Mutating a nanobody against a Nudix hydrolase domain-containing protein

The target is a Nudix hydrolase domain-containing protein from the Bacteroidota/Chlorobiota group: MLSNDSIQHGYPRQTIHAAGGVVTYGQGSKQRLLIMFRRGVWDLPKGKVDPGETWAEAAIREVVEETGIAPPVICESIGLTQHQYHLDGQAIDKTTHWYWMEASLEELGQPQTEEGITELQWVSLREAHSLVGFDNLRLVLDAFGQKKWGDELITP

The starting nanobody, numbered sequentially along its chain like the target, is: QVQLQESGGGLVMTGGSLRLSCAVSGRTFSLLGSAWFRQAPGKEREFVSGMSWEDGSTYSADSVKDRFTISRDKTKNTVYLQMNSLKPEDTAVYYCAAGQLSLRRYLGNERWIQYWGQGTQVTVSS

Every structure and binding outcome here is a computed prediction, not a laboratory measurement.

1. What does W112T do to the starting design? W112, in the nanobody's CDR3 loop, rests against R61 and V64 on a target helix. The variant comes out far behind in the prediction. Threonine only grazes the target's P71, and the binder's R105 ends up near the like-charged target R61. A small side chain probably cannot cover the helix surface as an aromatic ring does.

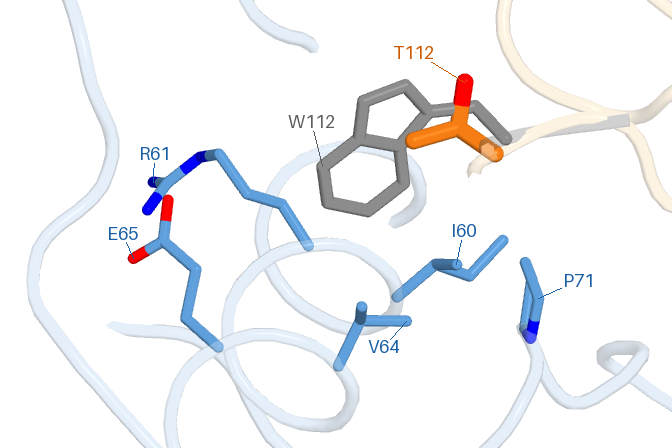
W112T beside target I60, R61, V64, E65 and P71, with the old side chain gray, the new one orange and target residues blue. These views use one predicted model apiece and draw its polar contacts as dashes; the discussion ignores those that don't recur across predictions.

2. How do R105L and Y106F fare together? In CDR3, R105 forms a salt bridge with the target's E53, while Y106 hydrogen-bonds to E53 and leans on target R61. The pair is predicted to be deleterious. Neither new residue keeps a lasting contact. Removing both the charge and the hydroxyl likely leaves E53 short of polar partners, though the two effects cannot be separated.

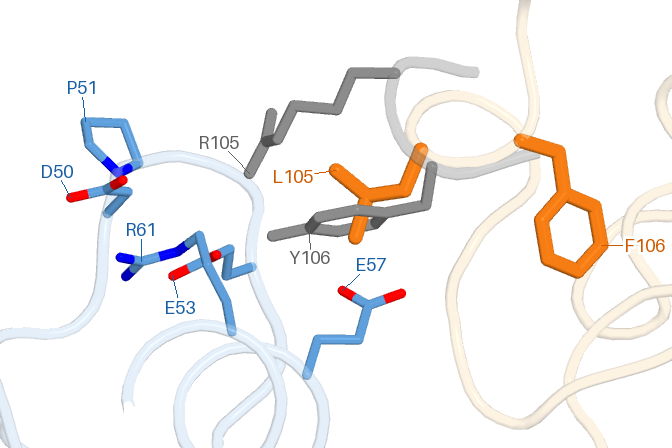
R105L and Y106F with target D50, P51, E53, E57 and R61.

3. What happens with R111L? This CDR3 arginine only brushes the target's V64, E65 and P71. The mutation is predicted to be severely damaging, and the nanobody can no longer be placed reliably on the target. Such light contacts do not explain so large a loss. Arginine may support the loop's shape or offer a useful charge near E65.

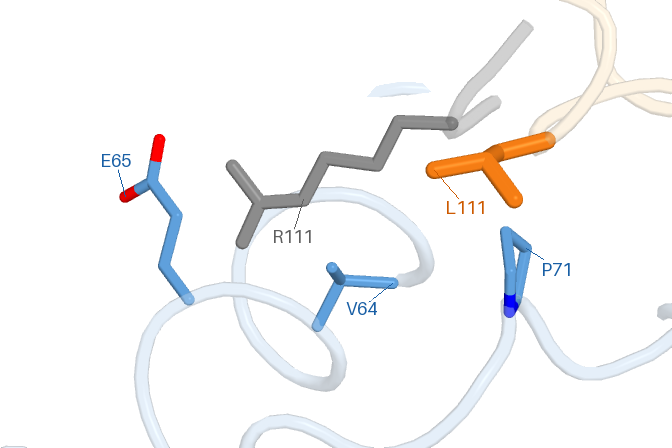
R111L with target V64, E65 and P71.

4. What is the effect of Q100I? Q100, in CDR3, lies against V73 and I74 of a target strand and hydrogen-bonds to the I74 backbone. The prediction puts this variant far behind, with no dependable binding position. Although the neighbours are hydrophobic, isoleucine's side chain cannot bond to the strand's backbone, which is probably what matters here.

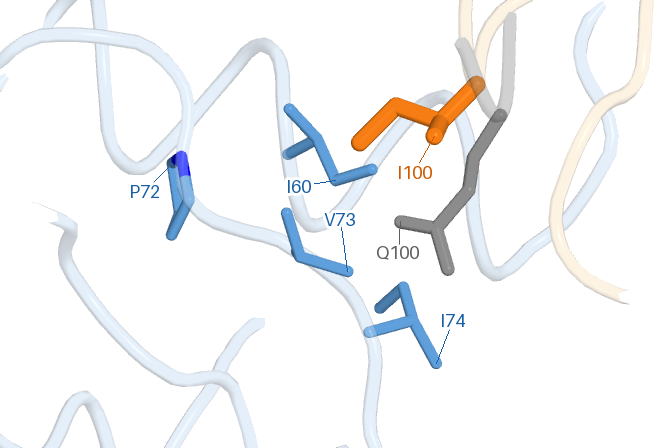
Q100I with target I60, P72, V73 and I74.

5. How does the combination of L101D and Q114K compare? In CDR3, L101 sits against E57 and I60 of the target helix, while Q114 touches target P71 and V73 and hydrogen-bonds to the P72 backbone. Together the mutations are predicted to be highly deleterious, and the binder's placement becomes uncertain. Aspartate would bring a negative charge near E57, and lysine might not reproduce glutamine's hydrogen bond. Either or both could be responsible.

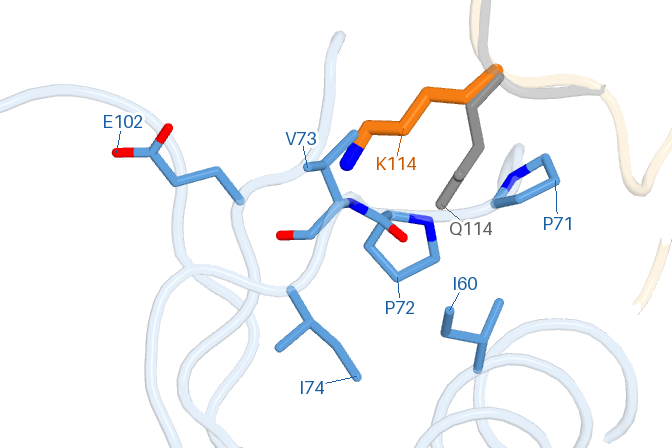
Q114K, with the variant laid onto the earlier design's pose, beside target I60, P71, P72, V73, I74 and E102.

6. What about L101N alone? It replaces the leucine that touches target E57 and I60 with a neutral, polar residue. The variant comes out behind in the prediction. Asparagine loses I60 and hardly reaches E57, while the binder's R105 gains a salt bridge to target D50 but approaches the positive R61. The loss of nonpolar contact with the helix is a likely cause.

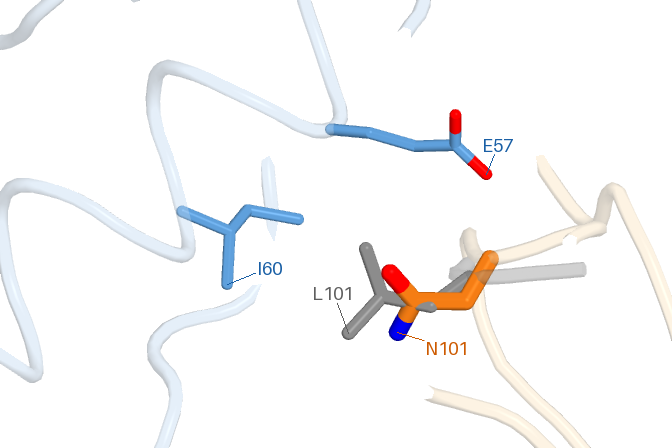
L101N with target E57 and I60.

7. Where does L101I leave the design? The leucine against target E57 and I60 becomes its isomer, which branches closer to the backbone. This is predicted to be neutral, so the starting design remains the current lead. Isoleucine keeps E57 but not I60, and the binder's L103 gains contact with target G52 and a backbone hydrogen bond to E57. These gains may offset the loss.

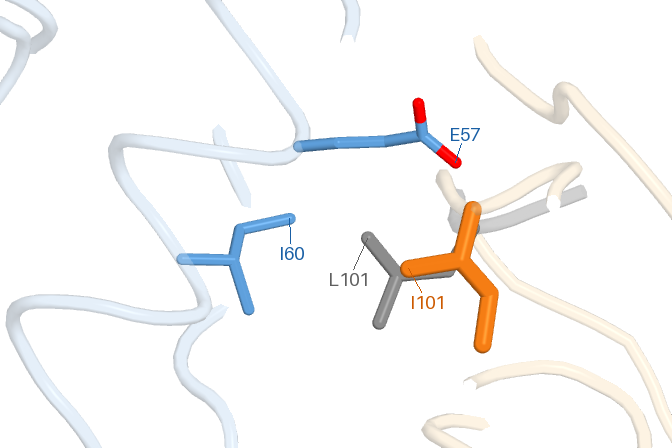
L101I with target E57 and I60.

8. What follows from L103Y? L103, in CDR3, rests on E53 in a target loop. The mutation is predicted to be damaging. Tyrosine lies against target G52 instead and hydrogen-bonds to its backbone. The ring may fit this spot less well than leucine, and the new bond apparently does not compensate.

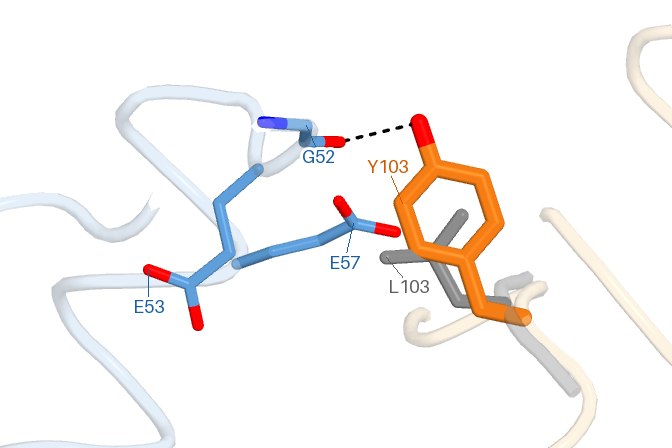
L103Y with target G52, E53 and E57.

9. How does L101M perform? The leucine touching target E57 and I60 gives way to a longer, unbranched side chain. This variant comes out ahead in the prediction and becomes the current lead. Methionine touches the same residues, so the contacts alone do not explain the gain. Its flexible, nonpolar chain may settle more closely against the helix.

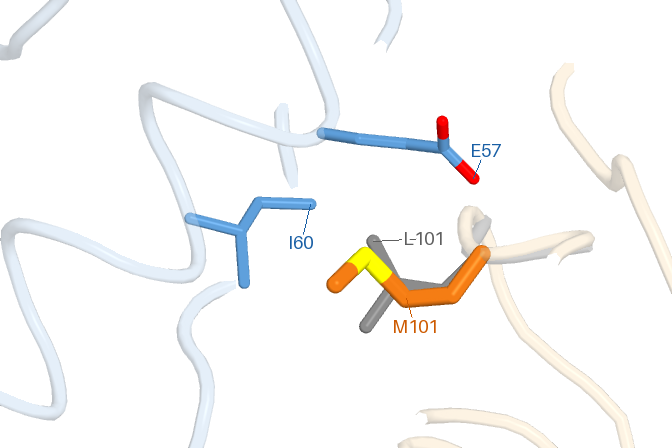
L101M with target E57 and I60.

10. What does W112Y do to the lead carrying M101? The tryptophan covers R61 and V64 on the target helix. The change is predicted to be advantageous and joins the current lead. Tyrosine keeps both contacts and adds a hydrogen bond to target E65. The binder's R111 also settles against V64, although R105 loses its salt bridge to target E53 in this model. Tyrosine probably succeeds by supplying the ring that threonine lacks, along with a hydroxyl that reaches the nearby acid.

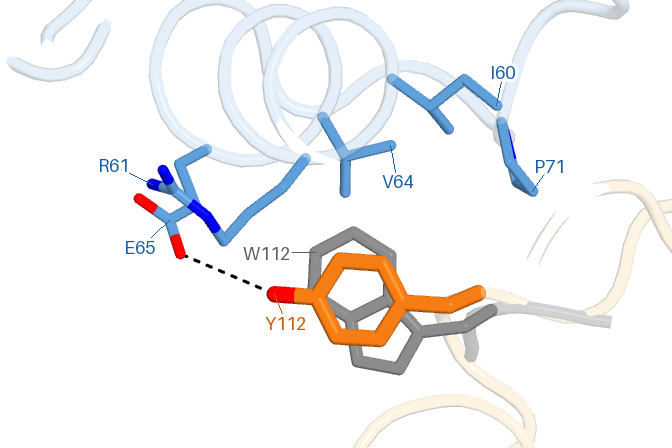
W112Y with target I60, R61, V64, E65 and P71.

11. What is the result of Q100L? The glutamine lies along target V73 and I74, bonded to the I74 backbone. Leucine here is predicted to be severely deleterious, leaving no trustworthy arrangement of the complex. Two differently branched hydrophobic residues now give the same result, which strengthens the inference that glutamine's amide is needed.

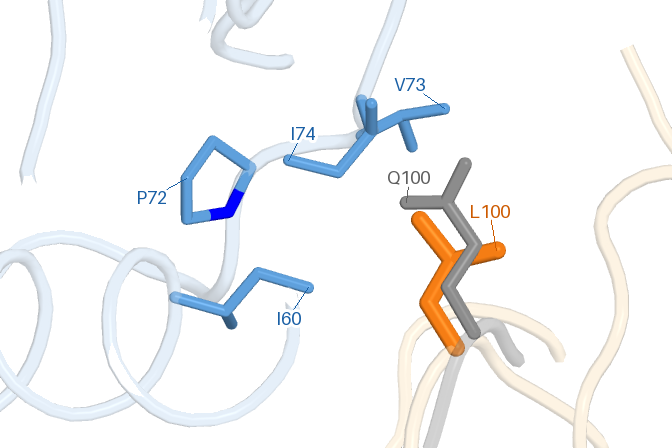
Q100L with target I60, P72, V73 and I74.

12. How does S102A compare with the current lead? This CDR3 serine hydrogen-bonds to target E57 through both its backbone and its hydroxyl. The mutation is predicted to be tolerated, with no real change, and is not carried forward. Alanine retains the backbone bond, while the bond from binder Y112 to target E65 disappears. The serine hydroxyl seems to contribute little.

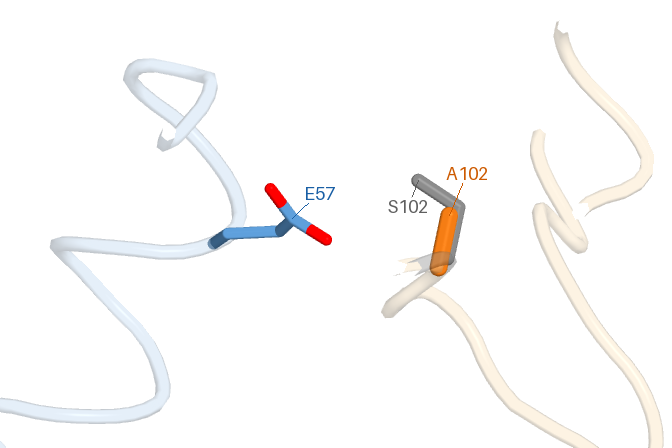
S102A with target E57.

13. What do L32K and R104E do together? Neither L32 in CDR1 nor R104 in CDR3 has a persistent contact with the target. The pair is predicted to be beneficial, and both enter the current lead. The new residues also stay clear of the target, but the binder's L103 gains a backbone hydrogen bond to target E57. An indirect effect on CDR3's shape is plausible, though the contacts do not establish it, and neither mutation can be credited alone.

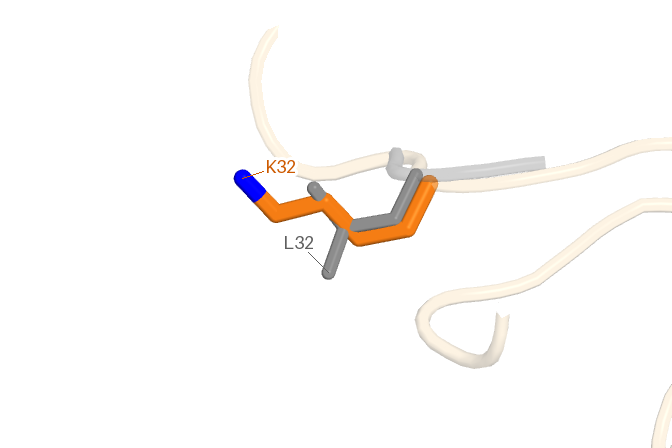
L32K, with no target residue close enough to be drawn.

14. What comes of Q114Y? The glutamine touches target P71 and V73 and hydrogen-bonds to the P72 backbone. In the prediction, the variant falls far behind the current lead. Tyrosine spreads across the target's P71, P72, V73 and S104 but loses the hydrogen bond. Broader contact appears to be a poor substitute for a well-placed amide.

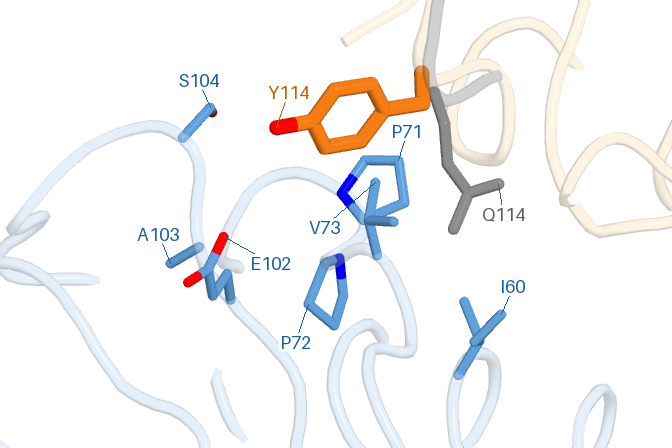
Q114Y with target I60, P71, P72, V73, E102, A103 and S104.

15. How do L103F and I113N fare as a pair? In CDR3, L103 now rests on target E53 and E57 and bonds to E57 through its backbone, while I113 only skims target P71. The pair is predicted to be highly damaging. Phenylalanine makes just glancing contact with G52 and E57, and asparagine still skims P71. The binder's R105 trades its hydrogen bond to the target's P51 backbone for a salt bridge to D50 and nears the positive R61, while binder Y112 loses its bond to E65. A ring at 103 may again fit poorly, but I113N could also be unsettling the loop.

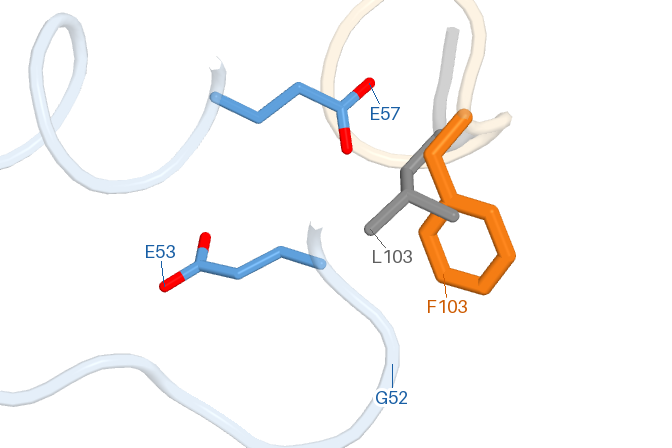
L103F with target G52, E53 and E57.

The best design overall carries L32K, L101M, R104E and W112Y, and comes out far ahead of the start in the prediction, with a confidently modelled interface: QVQLQESGGGLVMTGGSLRLSCAVSGRTFSLKGSAWFRQAPGKEREFVSGMSWEDGSTYSADSVKDRFTISRDKTKNTVYLQMNSLKPEDTAVYYCAAGQMSLERYLGNERYIQYWGQGTQVTVSS

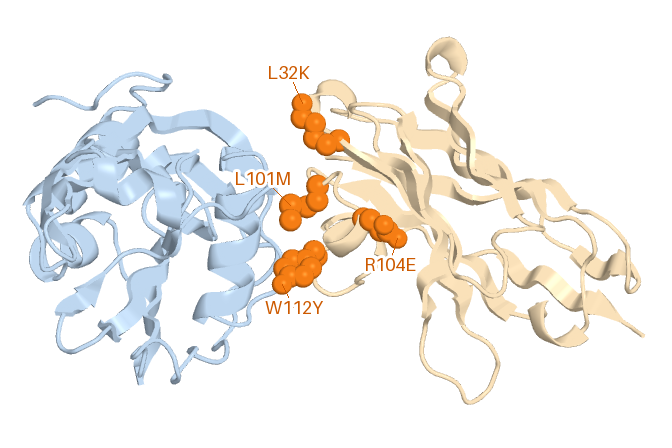
The whole final complex, with the target pale blue, the binder pale orange and the side chains that differ from the start as orange spheres.

For this target, the predictions favor a CDR3 that covers the helix from E57 to E65 and makes polar contacts on either side. Against the helix, binder position 101 prefers a flexible nonpolar side chain, methionine being the best tried, and 112 an aromatic ring, especially a tyrosine that reaches target E65. Arginine is favored at 111, while 102 can be serine or alanine, both of which keep the backbone bond to target E57.

On one side, the binder's Q100 and Q114 supply amides to the backbone of target I74 and P72, with binder Y115 resting on V73. On the other, the binder's L103, R105 and Y106 surround target E53, and the R105 salt bridge is present again in the final model. Away from the interface, binder K32 and E104 are supported only as a pair.

The predictions argue against hydrophobic replacements for either glutamine or for R111, short polar residues at 101 or 112, rings at 103, and removing the polar groups of 105 and 106 together.